Side chains at the interface of a nanobody and a ubiquitin-like protein

The target was a ubiquitin-like protein from Neoptera, or possibly one domain of it: MVCRPIPSDKINLRLILVSGKTEEFLFSATESAGEIAQHVFDNWPEDWAEEAVAKAEILRLIYQGRFLHSNVTLGALGLPFGRTTVMHLVPRENLPEPNSQDQRQKSKGGSSSCCSTSCSIL

The starting binder was a nanobody (VHH): EVQLVESGGGVVQPGGSLRLSCAASGFTSSSYTTYWYRQAAGIERELIARIFSGGITNYVDSVKGRFTISRDNSENTMYLQMNSLRAEDTGLYYCAAKDSSESPYYSKIYWGQGTLVTVSS

Predicted starting complex, target first:
Amino acid sequence: MVCRPIPSDKINLRLILVSGKTEEFLFSATESAGEIAQHVFDNWPEDWAEEAVAKAEILRLIYQGRFLHSNVTLGALGLPFGRTTVMHLVPRENLPEPNSQDQRQKSKGGSSSCCSTSCSIL
Amino acid sequence: EVQLVESGGGVVQPGGSLRLSCAASGFTSSSYTTYWYRQAAGIERELIARIFSGGITNYVDSVKGRFTISRDNSENTMYLQMNSLRAEDTGLYYCAAKDSSESPYYSKIYWGQGTLVTVSS
């Protein structure tokens, strides 16, 4: 038998890696996405050993197609207690962060490839 | 019951080396992941290295290249070789183990009592 009841005061997250591997973790509503990433890093599952990363800071949670900001709490998302919510956990090593001049910026098509600059920035 | 006893801590100069040992007993399966954590004064305990039951190792960036975790299964003993020690490595070093054959959802971590490492001139 595999099922265990989810405590009525906890939120169960099923996390999915890019590899398709999954594991479940219990959190309180006050824990943030950054704290969750740190907890999962610290409690990395055996089945995920080959995907282990060197630091927690590169782990990001994706919920409903969007990256969660590290300070967003599960309670702020309104997740149900006592039930399972699915999220993706992805490593983003060496990511340029906010001040990086990376690509896009701009609009569809990019302004450098077009004589008209009527496109807005992205 | 699972028991973990650390040893090998001591006082060492910056740039020096120490080898910590963790003697384990009471494992109920052959599938344990084992860990080294450290705790400096006033901070929460942090993971620094682990070795999964299949032998894969994983290190945090602050110790990678300087520390080596290993395991002697014939003696149920895990080691942490610490080289190029720095003052910020000072703290209590804890061995820990988790039974990876149990559901990771409810698995319990067992802790040792800690061994003190002091890096000072």
């Amino acid at each position: 038998m595999v099922c265990r009841p989810i405590p009525s005061d906890k939120i169960n997250l099923r996390l999915i890696l890019v590899s398709g591997k999954t594991e479940e973790f219990l959190f309180s509503a006050t824990e943030s996405a950054g704290e969750i990433a740190q907890h999962v890093f610290d409690n990395w599952p055996e089945d995920w050993a080959e995907e282990a990363v060197a630091k927690a800071e590169i782990l990001r949670l994706i919920y409903q197609g969007r990256f969660l900001h590290s300070n967003v709490t599960l309670g702020a998302l309104g997740l149900p207690f006592g039930r399972t919510t699915v999220m993706h956990l992805v490593p983003r090593e060496n990511l340029p962060e906010p001040n990086s001049q990376d690509q896009r910026q701009k609009s569809k098509g990019g302004s450098s490839s077009c004589c008209s600059t009527s496109c807005s920035i992205l | 019951e699972v028991q973990l006893v650390e040893s090998g801590g001591g006082v060492v100069q910056p740039g020096g080396s120490l080898r910590l040992s963790c003697a384990a007993s009471g494992f109920t399966s052959s599938s344990y992941t084992t860990y080294w954590y450290r705790q400096a004064a006033g901070i929460e305990r942090e993971l620094i290295a682990r070795i999964f039951s299949g032998g894969i190792t994983n290190y945090v960036d602050s110790v990678k290249g300087r520390f080596t975790i290993s395991r002697d299964n014939s003696e149920n003993t895990m080691y942490l070789q610490m080289n190029s020690l720095r003052a910020e490595d000072t703290g209590l070093y804890y061995c820990a183990a988790k039974d990876s054959s149990e559901s990771p959802y409810y698995s319990k971590i067992y802790w040792g009592q800690g061994t003190l490492v002091t890096v000072s001139s």

Residues are numbered sequentially along each chain, not by an antibody convention. Nothing was measured experimentally, and every structure and binding effect here was a computational prediction.

The site centered on the target's loop around Trp44 and Glu46, with helical Phe41 on one side and helical Ala49 and Glu50 on the other, followed by loop residues Ala52 and Val53. The nanobody met this stretch mainly through its second binding loop, CDR2, helped by Thr33 in CDR1, Leu47 in the framework and Ser100 in CDR3. Farther along CDR3, Tyr105 and Tyr106 rested on the target's Leu26 and Arg4, respectively. Each mutant was made from, and compared with, the best design so far, called the reference.

In terms of predicted binding, R50P was a large step backward from the reference. Arg50 in CDR2 had hydrogen-bonded to the backbone of the target's Phe41 and lain against its Trp44. With proline there, the nanobody could not be placed reliably on the target. Proline has neither arginine's reach nor its hydrogen-bond donors, which probably explained the loss. The starting design remained the reference.

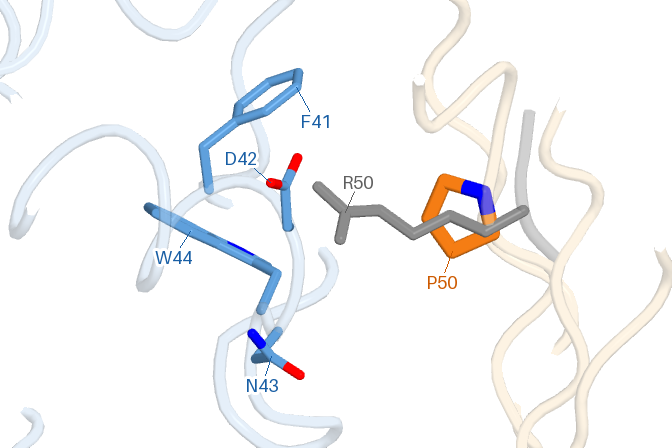
R50P laid onto the earlier design's pose, with the old side chain in gray, the new one in orange, and target residues Phe41, Asp42, Asn43 and Trp44 in blue. These views use one predicted model apiece and draw its polar contacts as dashes; only those that persist from model to model count as bonds in the text.

F52I was a heavy loss for computed binding and was discarded. The ring of Phe52 in CDR2 had nestled among the target's Trp44, Glu46, Ala49 and Ala52, whereas the mutant had no trustworthy bound arrangement. Isoleucine is also hydrophobic, so the result suggested that the size and flat shape of the ring mattered as well.

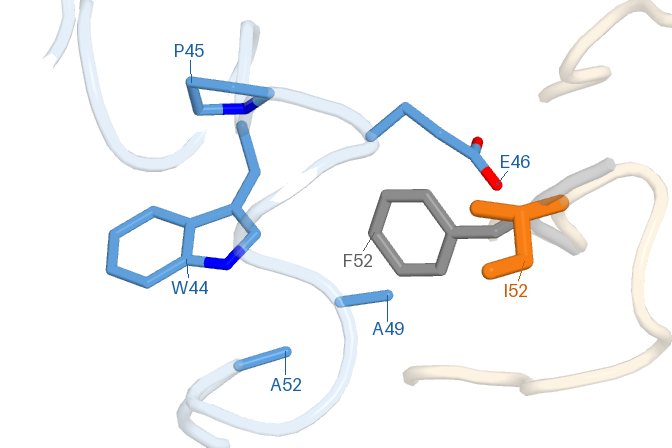
F52I laid onto the earlier design's pose, with target residues Trp44, Pro45, Glu46, Ala49 and Ala52.

The N58S mutant, set against the reference, was predicted to be a far weaker binder. Asn58 in CDR2 had touched the target's Ala52 and hydrogen-bonded to the backbone of its Val53. Serine is polar but shorter and may have been unable to span that gap, although the modelled complex was too uncertain to show this. Asn58 stayed.

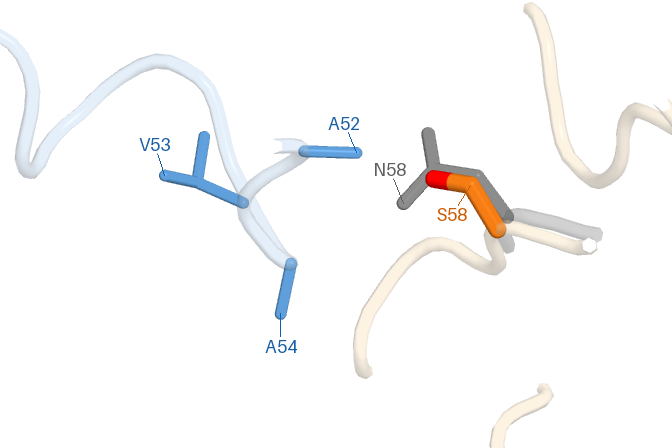
N58S beside target residues Ala52, Val53 and Ala54.

For modelled binding, G54K was an improvement over the reference. Gly54 in CDR2 had used its backbone to hydrogen-bond to the target's Glu46. Lysine kept that bond and also laid its side chain against the glutamate. The added contact, and a positive charge beside an acidic patch, were plausible sources of the gain. This mutant became the reference.

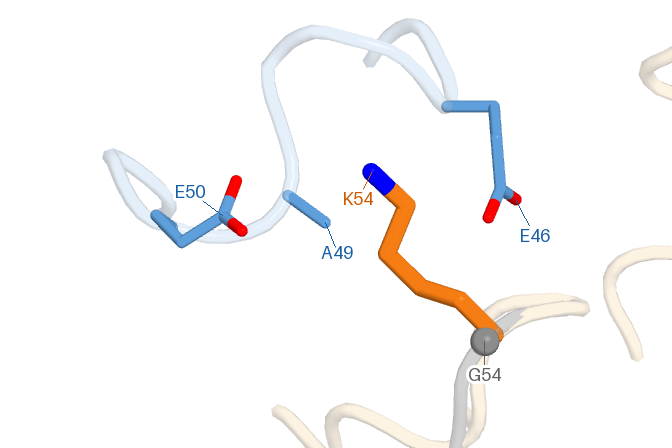
G54K with target residues Glu46, Ala49 and Glu50.

S100A was binding-neutral in the prediction and was not kept. Serine and alanine at this CDR3 position both sat against the target's Glu46, so the hydroxyl seemed to contribute little. Elsewhere, the binder's Tyr106 regained a contact with the target's Arg4, without evident benefit.

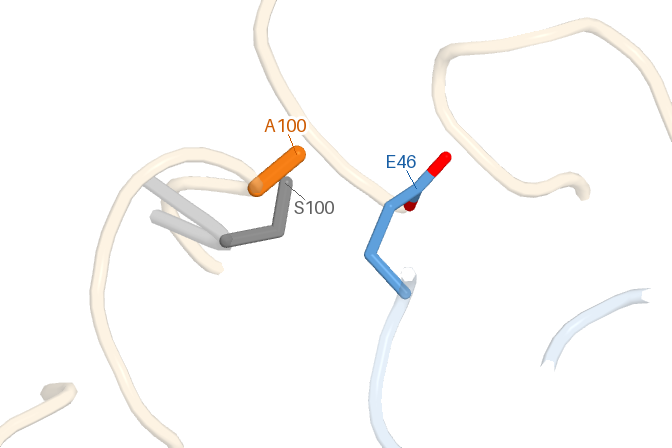
S100A next to the target's Glu46.

Compared with the reference, the R50S mutant was expected to bind much more weakly, and it was dropped. Where arginine had engaged the target's Phe41 backbone and Trp44, serine left the binding geometry unresolved. Serine lacks proline's backbone restrictions, so the simplest reading of both mutants was that the arginine side chain itself was needed.

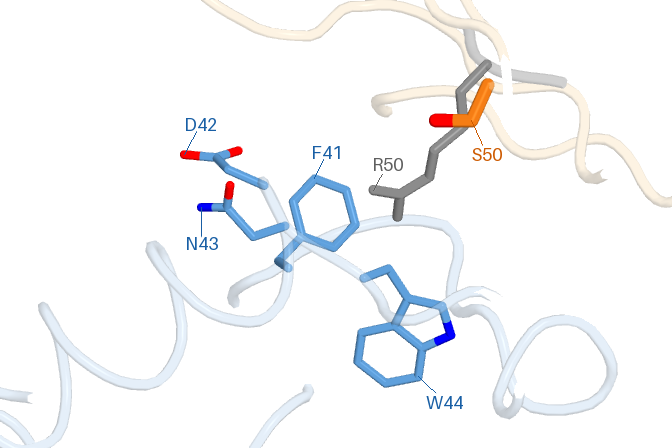
R50S with target residues Phe41, Asp42, Asn43 and Trp44.

In terms of computed binding, N58W was a major setback, and the reference stood. No dependable complex emerged in which tryptophan could take over asparagine's contacts with the target's Ala52 and Val53. Since a smaller and a much larger residue had both fared badly, this position appeared to need a polar group held at a particular distance from the target's backbone.

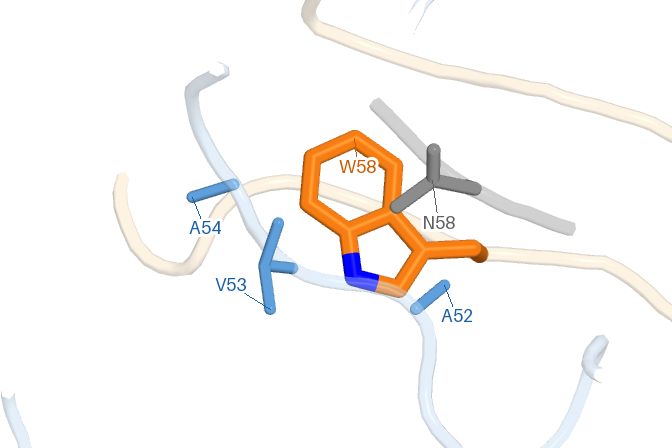
N58W beside target residues Ala52, Val53 and Ala54.

F52Y was a predicted loss for binding. Tyrosine made a new hydrogen bond to the backbone of the target's Trp44 and touched Pro45, Glu46 and Ala49, but gave up phenylalanine's packing against Trp44 and Ala52. Its neighbors suffered too: the binder's Thr33 and the backbone of Ser53 lost their hydrogen bonds to Glu46, and the binder's Ile56 came away from the target's Glu50. Making room for the hydroxyl probably shifted the surrounding fit, at a cost the new bond did not repay. Phe52 was retained.

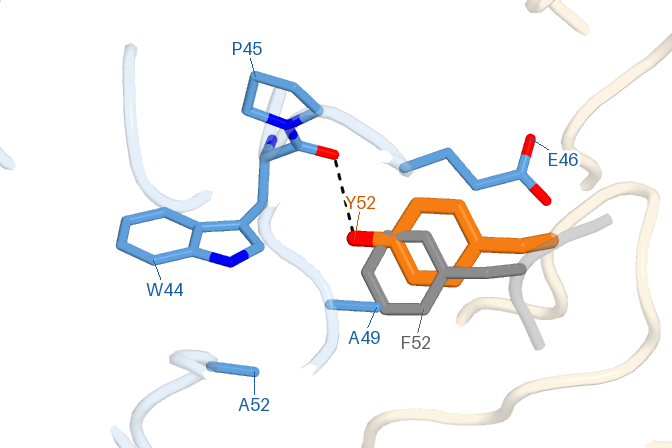
F52Y among target residues Trp44, Pro45, Glu46, Ala49 and Ala52.

The T33I mutant, set against the reference, was a stronger binder in the model. Thr33 in CDR1 had hydrogen-bonded to the target's Glu46, and isoleucine leaned against that residue instead. Meanwhile the binder's Lys54 gained a salt bridge to the target's Glu50. Glutamate has a hydrocarbon stem that can suit a nonpolar neighbor, so the gain may have come from local packing, from the salt bridge, or from both. The new reference carried T33I and G54K.

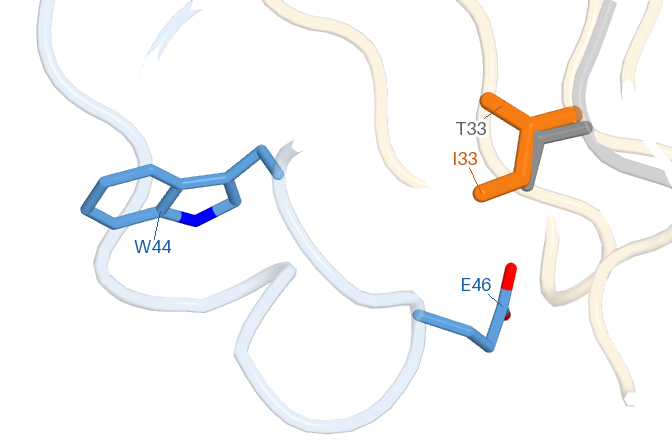
T33I with target residues Trp44 and Glu46.

As far as predicted binding went, I109K improved on the reference. Ile109 in CDR3 had made no lasting contact with the target, whereas lysine hydrogen-bonded to the backbone of the target's Asp42. The binder's Tyr105 also settled against the target's Arg4. Lysine's length and terminal amino group likely let an idle position reach a backbone carbonyl, and its charge may have suited the acidic surroundings. I109K joined T33I and G54K in the reference.

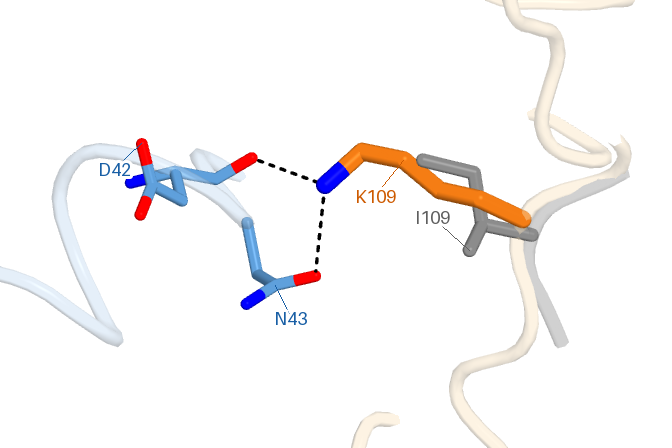
I109K with target residues Asp42 and Asn43.

S100A, tried on this updated reference, was again neutral for computed binding. Alanine preserved serine's contact with the target's Glu46, and the same result in two backgrounds strengthened the inference that the hydroxyl was dispensable. The reference kept Ser100.

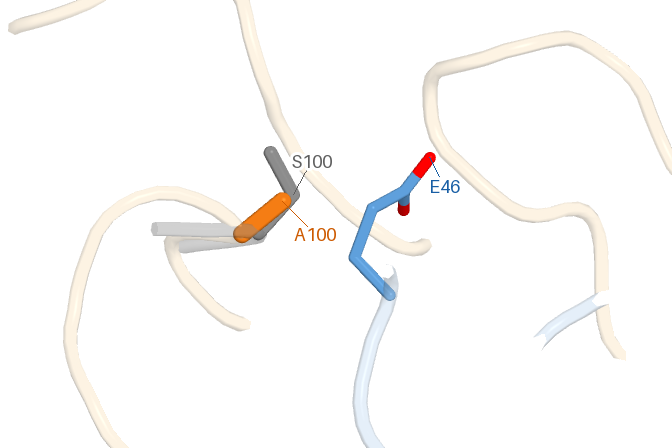
S100A and the target's Glu46.

The K98M mutant was predicted to bind about as well as the reference and was not adopted. Lys98 in CDR3 had hydrogen-bonded to the target's Asn43, which methionine only grazed, and the binder's Tyr105 lost its contact with the target's Arg4. Neither interaction seemed to carry much weight, perhaps because water can readily replace a partner at a polar site.

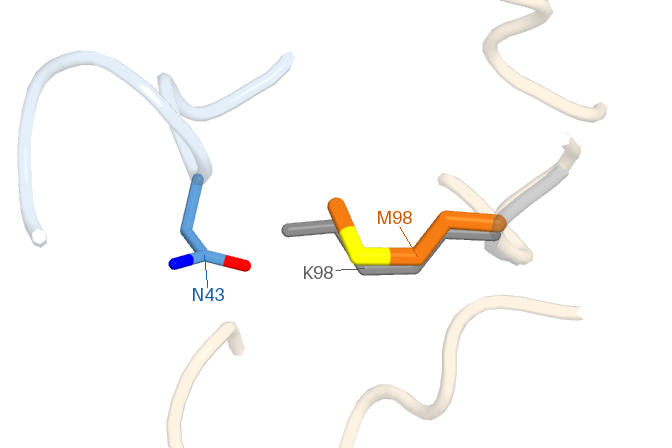
K98M next to the target's Asn43.

In terms of modelled binding, R50Y fell far behind the reference and was rejected. Tyrosine merely brushed the target's Trp44 and Ala52 and did not reproduce arginine's hydrogen bond to the Phe41 backbone. The binder's Ile56 also lost its hold on the target's Glu50. Bulk was apparently no substitute for a long, flexible, positively charged hydrogen-bond donor, a description that fits none of proline, serine and tyrosine.

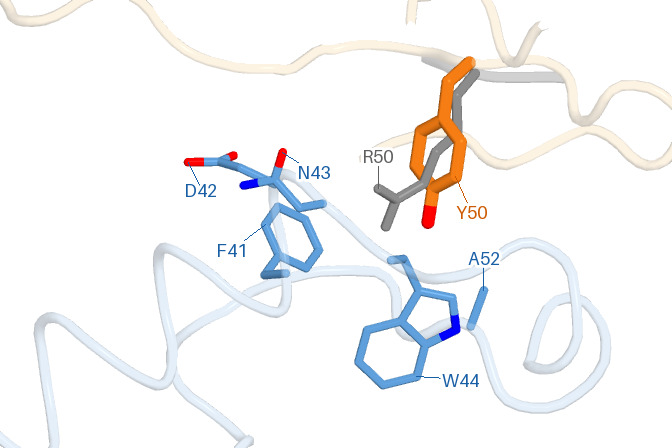
R50Y with target residues Phe41, Asp42, Asn43, Trp44 and Ala52.

Y106H was essentially neutral for predicted binding, leaving the reference unchanged. Tyr106 in CDR3 had by then only a glancing contact with the target's Arg4, and histidine made no persistent contact at all. There was presumably little to lose.

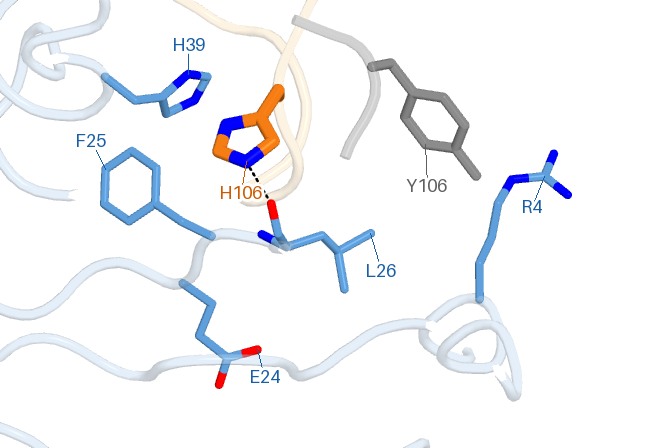
Y106H with target residues Arg4, Glu24, Phe25, Leu26 and His39.

The S103V mutant, set against the reference, was computed to be a roughly equivalent binder and was not carried forward. Ser103 in CDR3 had hydrogen-bonded to the target's Arg4. Valine, with no hydroxyl, scarcely reached that residue, and the binder's Tyr105 also parted from it. Contacts with Arg4 again appeared to matter little.

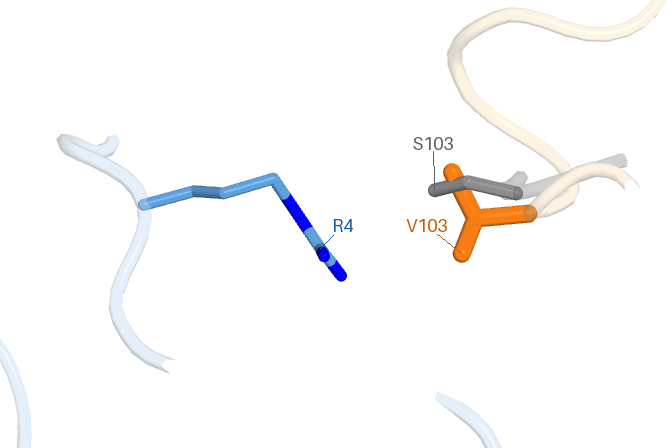
S103V beside the target's Arg4.

The best design overall carried T33I, G54K and I109K: EVQLVESGGGVVQPGGSLRLSCAASGFTSSSYITYWYRQAAGIERELIARIFSKGITNYVDSVKGRFTISRDNSENTMYLQMNSLRAEDTGLYYCAAKDSSESPYYSKKYWGQGTLVTVSS

It was predicted to bind far better than the starting nanobody, and its interface was modelled with confidence. The original CDR2 contacts were intact, and Lys54 lay along the target's Glu46 and Ala49 while pairing with Glu50. In CDR3, Pro104 rested on the target's strand residues Glu23 and Phe25, and Tyr105 touched the target's Arg4 and Leu26 and hydrogen-bonded to its Asn12 and Glu24.

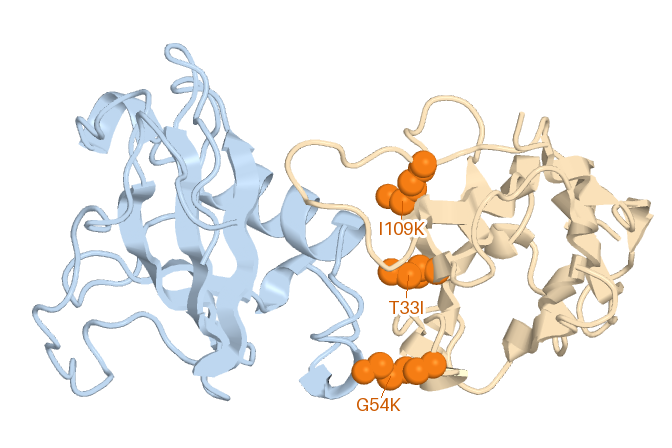
The whole final complex, with the target in pale blue, the binder in pale orange, and the side chains changed by T33I, G54K and I109K as orange spheres.

For this target, the predictions favored a binder anchored by CDR2: arginine at 50 to reach the target's Phe41 backbone and Trp44, an unsubstituted phenyl ring at 52 to fit among its Trp44, Glu46, Ala49 and Ala52, and asparagine at 58 to meet its Val53 backbone. Around that core they favored nonpolar isoleucine at 33 against the target's Glu46, and lysines at 54 and 109, near its acidic Glu46, Glu50 and Asp42. The binder's Leu47, Ser53, Ile56, Pro104 and Tyr105 made contacts but were never mutated, so their requirements remained unknown, while positions 98, 100, 103 and 106 tolerated the mutations tried without benefiting. What the predictions counseled against was disturbing the core, whether by replacing Arg50, shrinking or enlarging Asn58, or exchanging Phe52 for isoleucine or even for a residue as similar as tyrosine.